Engineer: The target is dihydroneopterin aldolase from Actinomycetes, an enzyme of folate synthesis.

Its sequence is MTADLTGALLGTNADLVTLTGVSAVGHHGVFAHEKRDGQTFVVDVTCRLRRPAREDRLETTVDYGALAGQVVALIEGGPYDLIETLADVIADACLAQPLVDAAVVTVHKPEAPMPVRVADAAVTVARVR

The starting design is a helical minibinder of 86 residues: LSEAMKKLFEKALKNKEDADRFIKWLIYKIGYYLHRYGGVSEEDVLKLDDALQEAAKKMNDEEKKKFAYILFDILDALEKAAEANQ

Predicted structure:
Amino acid sequence: MTADLTGALLGTNADLVTLTGVSAVGHHGVFAHEKRDGQTFVVDVTCRLRRPAREDRLETTVDYGALAGQVVALIEGGPYDLIETLADVIADACLAQPLVDAAVVTVHKPEAPMPVRVADAAVTVARVR
Amino acid sequence: LSEAMKKLFEKALKNKEDADRFIKWLIYKIGYYLHRYGGVSEEDVLKLDDALQEAAKKMNDEEKKKFAYILFDILDALEKAAEANQ
């Protein structure tokens, strides 16, 4: 849950666009079976807009449908050894949009091979232009 | 491998499900070191991974504990060898 990071972004006139739970199979990981078999990754993205959406027009905000598709493509691409790298690539993609001046990305790897029981393993990156 | 990891490992061996999880992780970590530092191809690591996990499925609880200790010692040796070659 990214509630603390969302709270840190509040306190201005800035609007946030959030996608939660964007899910796809990717092959990221350092283990051979991860690269062969893949596993489900889940991504949460919050984008801060430079200015509020205006005139009830899509071009004044982030097209969250297109963003979701882009996130899926990035999960399915690479592959990378570290989920930190995937998170950074996704954050870069968010910031490549002119209307976005900050991005917070969490990559979840709930099926990560572990020596103990864990519910989830995740990495959060935050980037500001 | 740390003393803390060895204590977690020994605790895991007291429960069948925890032991199976730890054994699987040990197998994957051994494969990683063999590939990254030992020149073993990913294809051969996958064959080894599959063979070791199939062998573990046929073991009773006491055999699995002995197997787990062997895997732990192998991984410890591989980690030390990788560090010594830096």

What does the site look like?

Analyst: One stretch of the target offers Val30 and Phe31 in a loop, then Ala32, His33, Lys35 and Arg36 in a helix. Another loop offers Pro113, Met114, Pro115, Val116 and Arg117. The binder's second helix lies against both loops, and its third meets the target's helix. All structures and binding effects here come from computational prediction, not laboratory measurement.

Engineer: The first round gives the binder histidine in place of Arg21, glutamine in place of Lys29, aspartate in place of Glu42 and proline in place of Leu46. Would you expect that to loosen its hold?

Analyst: Yes, the predicted hold loosens greatly, with no reliable placement on the target. Originally, Arg21 rests against the target's Pro115, Val116 and Arg117, Lys29 against Phe31, and Leu46 against Ala32, His33 and Arg36, while Glu42 only grazes the surface. Proline could disrupt the third helix, but no single substitution can be blamed.

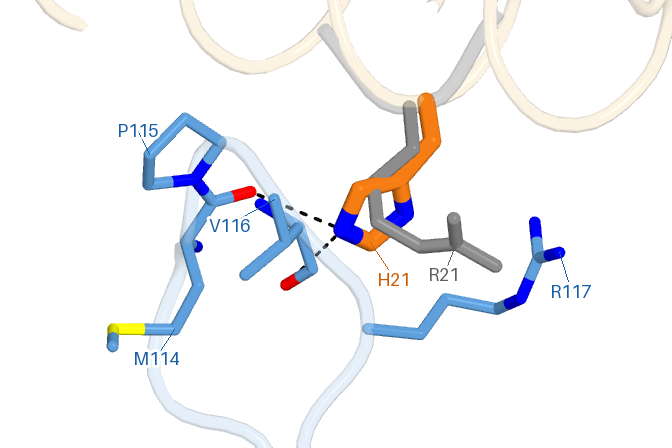
Histidine in place of binder Arg21, with the old side chain gray, the new one orange, and target Met114, Pro115, Val116 and Arg117 blue. The close-ups each come from a single predicted structure, whose polar contacts are dashed; the description keeps to bonds found in a majority of the models.

Engineer: Does glutamate in place of Leu46, alone, leave binding unchanged?

Analyst: No, predicted binding falls sharply, and no convincing complex forms. Leucine supplies a nonpolar surface to the target's Ala32, His33 and Arg36. Burying a carboxylate there probably costs more than any attraction to the arginine repays. The starting design remains the running best.

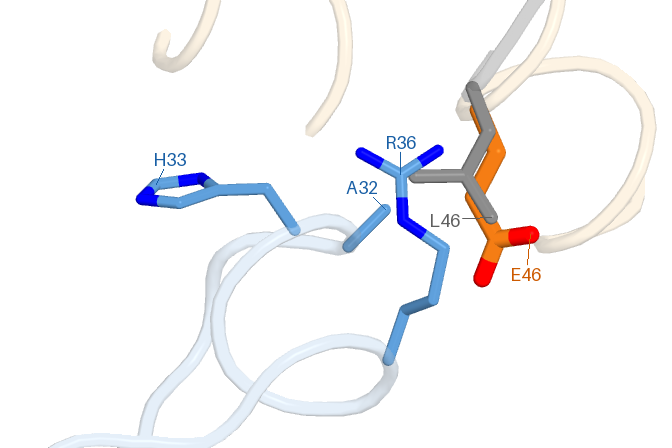
Glutamate in place of binder Leu46, with target Ala32, His33 and Arg36.

Engineer: What's the likely effect of methionine in place of Phe22, in the second helix?

Analyst: Likely no real change in predicted binding. Either side chain lies against the target's Pro115, suggesting that this contact doesn't require an aromatic ring. The binder's Leu8 also picks up the target's Val116, without evident benefit, so Phe22 stays.

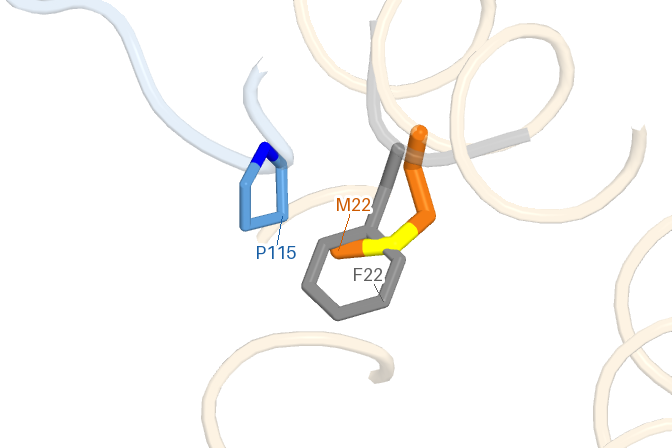
Methionine in place of binder Phe22, with target Pro115.

Engineer: Does phenylalanine in place of Trp25, a turn further along, weaken the interaction?

Analyst: No, the modelled interaction tightens. Tryptophan contacts the target's Met114 and Pro115, whereas phenylalanine reaches Pro113 as well. The smaller ring may settle more snugly against this loop, whose prolines offer good surfaces for aromatic packing. Phe25 joins the running best.

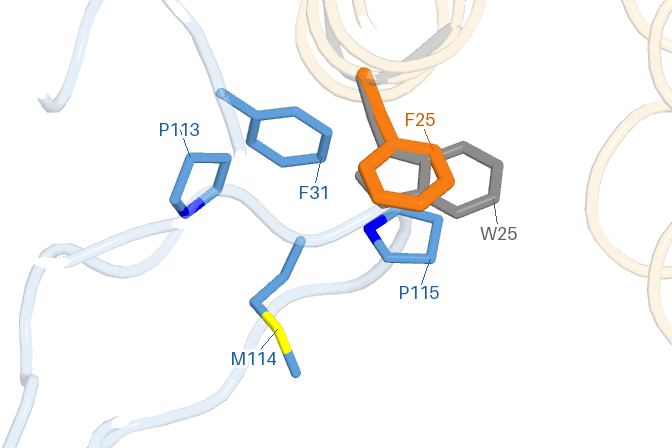
Phenylalanine in place of binder Trp25, with target Phe31, Pro113, Met114 and Pro115.

Engineer: Take aspartate in place of Asn15, methionine in place of Ala19, tryptophan in place of Tyr28 and methionine in place of Lys29. Do they reduce affinity?

Analyst: No, predicted affinity increases, and all four are carried forward. In the second helix, Trp28 keeps tyrosine's contacts with the target's Phe31, His33 and Pro113 and adds a hydrogen bond to His33. Met29 meets Phe31 as lysine does, but without a charge. Binder positions 15, in a loop, and 19, in the second helix, make no steady target contact before or after. Positions 28 and 29 offer the more plausible explanation, though neither is isolated.

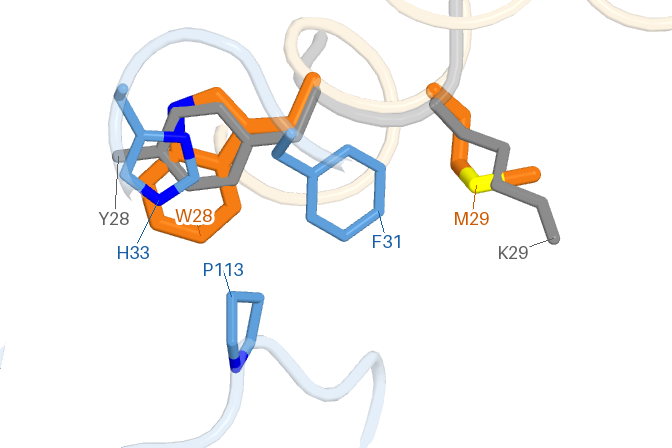
Tryptophan in place of binder Tyr28 and methionine in place of Lys29, with target Phe31, His33 and Pro113.

Engineer: With alanine in place of Glu42, in the third helix, would the complex be more or less stable?

Analyst: Much less stable, by prediction, so Glu42 stays. Glutamate only brushes the target's Ala32 and Lys35, and alanine brushes just Ala32. Elsewhere, the binder's Met5 and Phe22 lose the target's Pro115, while Leu8 gains it and Phe25 gains Phe31. Lost attraction to Lys35 may matter, but such light contacts don't explain so large a drop.

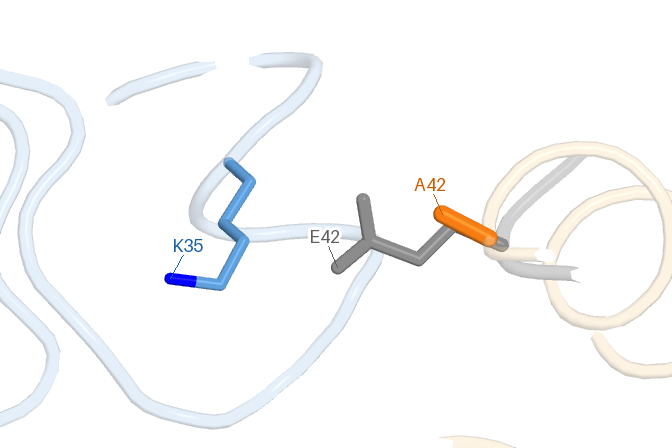
Alanine in place of binder Glu42, with target Lys35.

Engineer: Would you expect aspartate in place of Glu17, asparagine in place of Arg21 and glutamine in place of Phe25 to loosen the hold?

Analyst: Yes, it is predicted to loosen severely, leaving the binder's position uncertain. In the running best, Glu17 forms a salt bridge with the target's Arg117, while Arg21 and Phe25 together cover Pro113 through Arg117. Shorter side chains and a polar replacement for the ring probably undermine the second helix's grip on that loop.

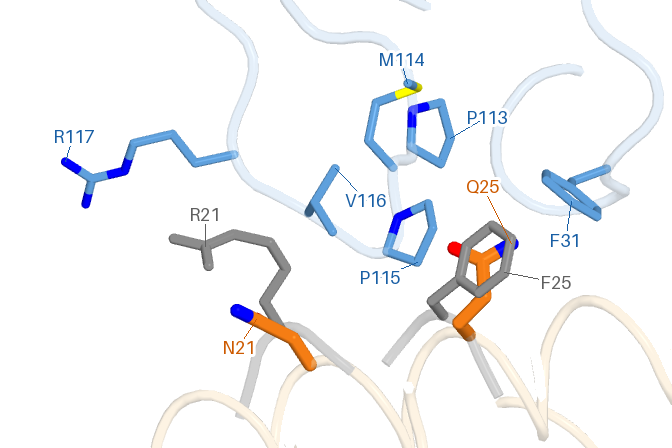
Glutamine in place of binder Phe25 and asparagine in place of Arg21, with target Phe31 and Pro113 through Arg117.

Engineer: Do threonine in place of Trp28, isoleucine in place of Met29 and valine in place of Tyr32 leave binding unchanged?

Analyst: No, computed binding drops steeply, and no dependable arrangement emerges. All three original residues touch the target's Phe31, with Tyr32 also reaching Val30 and Trp28 reaching His33 and Pro113. The replacements have less reach, and their branching near the backbone suits helices less well. Either feature could contribute.

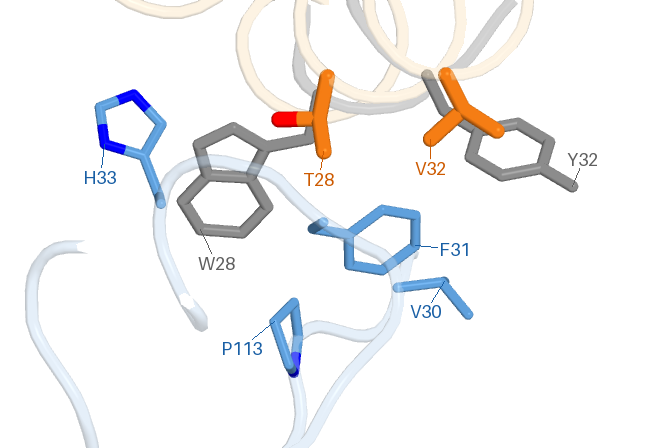
Threonine in place of binder Trp28 and valine in place of Tyr32, with target Val30, Phe31, His33 and Pro113.

Engineer: What's the likely effect of tryptophan in place of Phe25, tyrosine in place of Trp28, glutamate in place of Asp50 and arginine in place of Tyr69?

Analyst: Likely a loss in predicted binding, so the running best stands. Trp25 adds contact with the target's Phe31, but Tyr28 lacks the hydrogen bond to His33. Glu50 preserves the third helix's salt bridge to the target's Arg36, and position 69, in the fourth helix, has no steady contact either way. The target's Pro115 also trades the binder's Met5 and Phe22 for Leu8. Reverting the two rings is a plausible cause.

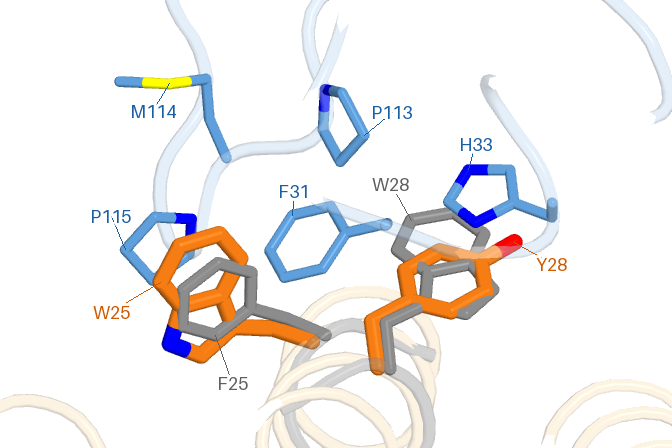
Tryptophan in place of binder Phe25 and tyrosine in place of Trp28, with target Phe31, His33 and Pro113 through Pro115.

Engineer: Do isoleucine in place of Met5, methionine in place of Trp28, and glutamine in place of both Leu46 and Asp50 weaken the interaction?

Analyst: Yes, the modelled interaction weakens greatly, with no trustworthy docking. These substitutions put several contacts at risk: the first helix's Met5 on the target's Pro115, Trp28's hydrogen bond, Leu46's packing and Asp50's salt bridge. Their shares in the loss can't be separated.

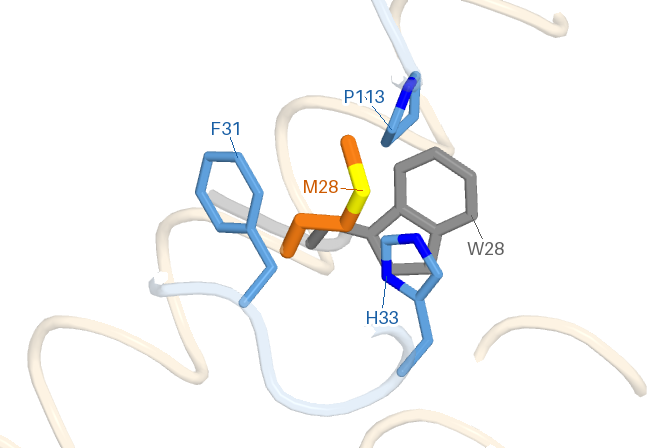
Methionine in place of binder Trp28, with target Phe31, His33 and Pro113.

Engineer: Does threonine in place of Arg21 reduce affinity?

Analyst: No, predicted affinity seems steady. Threonine still touches the target's Val116 and Arg117 and removes a positive charge beside Arg117, which gains a salt bridge from the binder's Asp15. However, binder positions 21 and 5 lose Pro115 as Leu8 gains it, and Val45 loses the target's Ala32. Better charge pairing may offset lost packing. The substitution isn't adopted in this round.

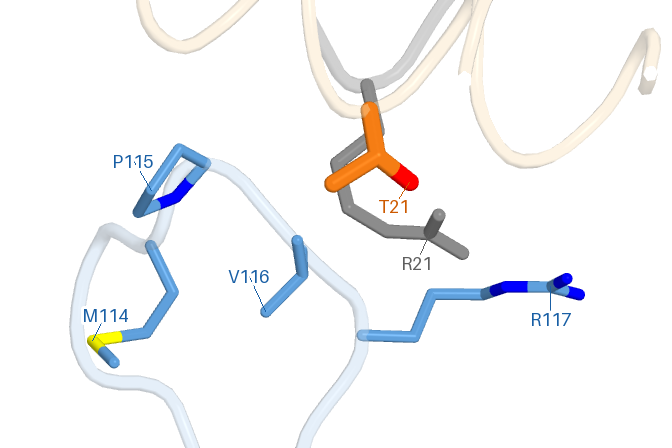
Threonine in place of binder Arg21, with target Met114 through Arg117.

Engineer: If threonine in place of Arg21 came with alanine in place of Leu8 and asparagine in place of Asp73, would the complex be more or less stable?

Analyst: More stable, as modelled, and this becomes the running best. In the first helix, Leu8's contact with the target's Val116 gives way to Ala8's with Pro115. Thr21 again removes the like charge, and the target's Arg117 gains a salt bridge from Asp15 and packing from Glu17, although the binder's positive Lys11 now sits nearby. Val45 again loses Ala32, and position 73, in the fourth helix, has no steady contact either way. Since threonine alone changes little, the gain presumably needs at least one companion.

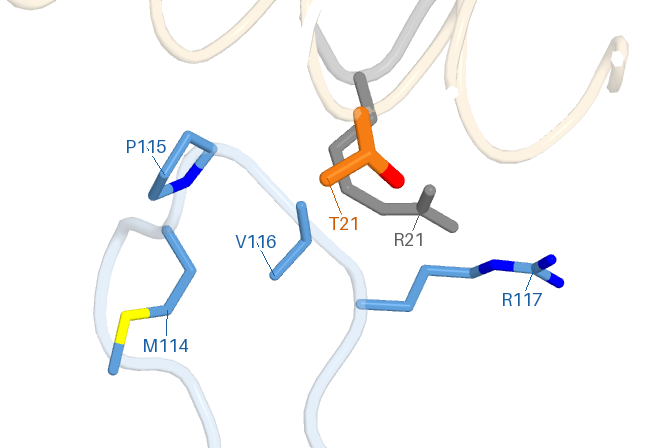
Threonine in place of binder Arg21, with target Met114, Pro115, Val116 and Arg117.

Engineer: Would you expect methionine in place of Glu17, tyrosine in place of Phe22 and lysine in place of Leu46 to loosen the hold?

Analyst: Yes, the predicted hold is far looser, with no clear binding position. Methionine can't keep Glu17's salt bridge to the target's Arg117, tyrosine adds a hydroxyl to the ring meeting Pro115, and lysine brings a charge where leucine meets Arg36. Any of these could hurt.

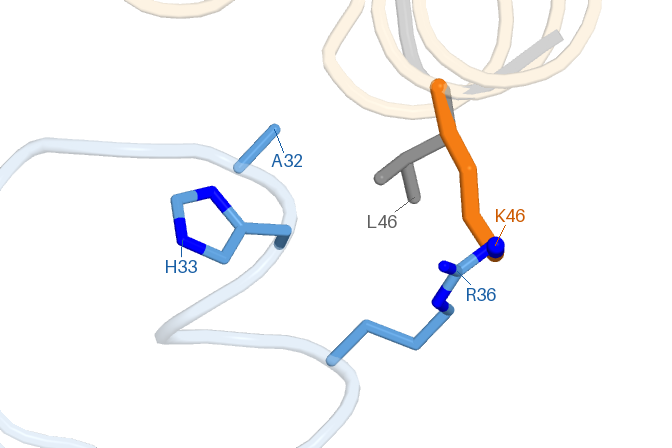
Lysine in place of binder Leu46, overlaid on the earlier design's pose, with target Ala32, His33 and Arg36.

Engineer: Do glutamate in place of Lys11, asparagine in place of Asp15, methionine in place of Leu46 and alanine in place of Asp50 leave binding unchanged?

Analyst: No, predicted binding goes far down. Met46 keeps leucine's contacts, and Glu11 removes a like charge near the target's Arg117 without making steady contact. But salt bridges disappear from binder position 15 to Arg117, from 50 to Arg36, and from the unchanged Glu42 to Lys35. Those losses probably outweigh Val45's regained contact with the target's Ala32, though methionine may share the blame.

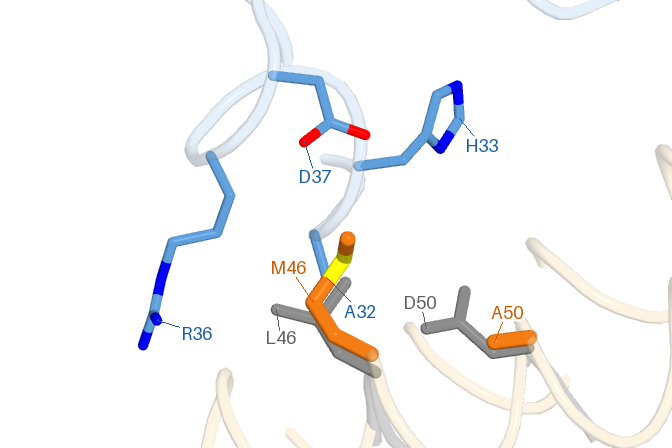
Methionine in place of binder Leu46 and alanine in place of Asp50, with target Ala32, His33, Arg36 and Asp37.

Engineer: What's the likely effect of lysine in place of Leu46 by itself?

Analyst: A large predicted loss, with no credible bound arrangement. Repulsion from the target's Arg36 can't be the whole story at this position, because glutamate fails too. More likely, the patch formed by Ala32, His33 and Arg36 needs nonpolar packing and tolerates neither charge.

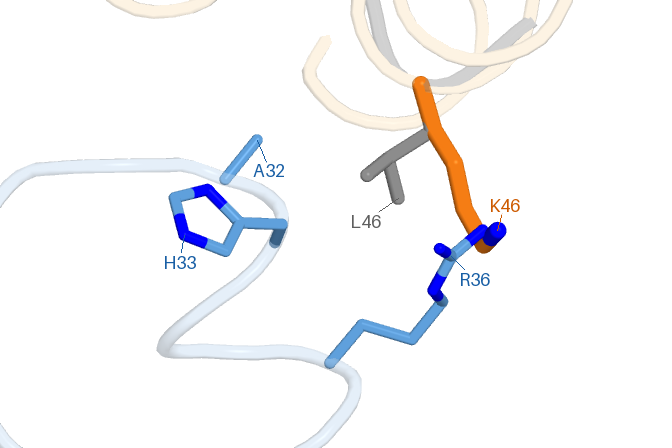
Lysine in place of binder Leu46, superimposed on the earlier design's pose, with target Ala32, His33 and Arg36.

Engineer: Do tryptophan in place of Phe25, tyrosine in place of Trp28 and glutamate in place of Asp50 weaken the interaction when Tyr69 is left alone?

Analyst: Yes, the computed interaction weakens. Trp25 again adds the target's Phe31, Glu50 keeps the bridge to Arg36, and Val45 regains Ala32, yet Tyr28 loses the hydrogen bond to His33. This trio is therefore unfavorable without arginine at 69, and extra contacts alone don't ensure improvement.

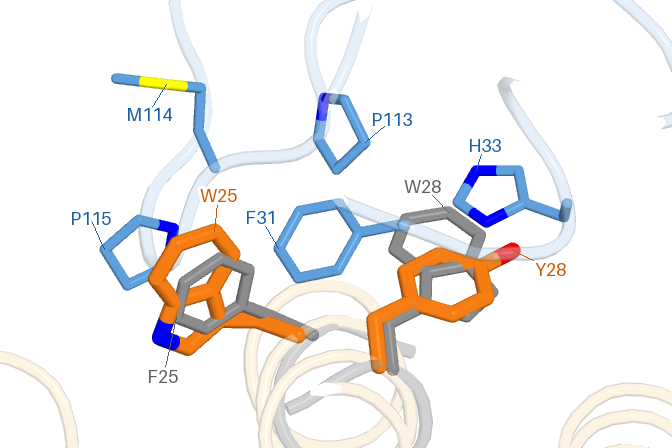
Tryptophan in place of binder Phe25 and tyrosine in place of Trp28, with target Phe31, His33 and Pro113 through Pro115.

Engineer: Which design is best overall?

Analyst: The one from round twelve, carrying Ala8, Asp15, Met19, Thr21, Phe25, Trp28, Met29 and Asn73. It is predicted to bind far better than the start, with a confidently modelled interface.

Its sequence is LSEAMKKAFEKALKDKEDMDTFIKFLIWMIGYYLHRYGGVSEEDVLKLDDALQEAAKKMNDEEKKKFAYILFNILDALEKAAEANQ

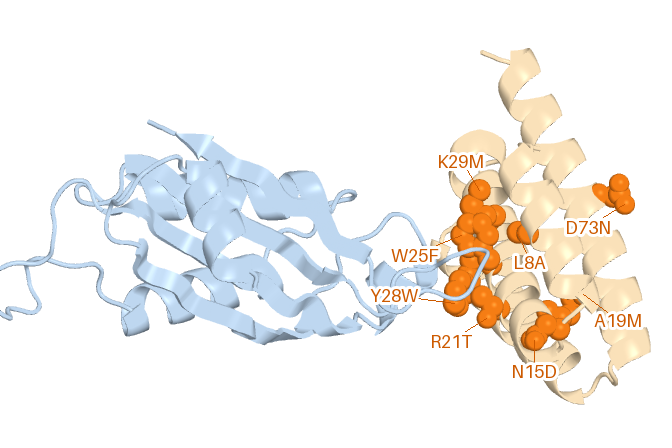
The whole final complex, with the target pale blue, the binder pale orange, and side chains that differ from the start as orange spheres.

Engineer: What does this target want from a binder?

Analyst: The predictions favor a nonpolar core edged with acids. At binder position 25, phenylalanine suits the target's Pro113 to Pro115 better than tryptophan, with Met5, Ala8 and Phe22 also meeting Pro115. Methionine is tolerated at 22. Large side chains, here Trp28, Met29 and Tyr32, surround the target's Phe31, with Trp28 hydrogen bonding to His33, and Leu46 covers the target's helix.

Around that core, they favor the binder's Asp15, Glu17 and Asp18 facing Arg117, Glu42 facing Lys35, and Asp50 facing Arg36. They argue most directly against a charge at 46 or alanine at 42 and, from combined substitutions, against stripping out the aromatic rings or the salt bridges.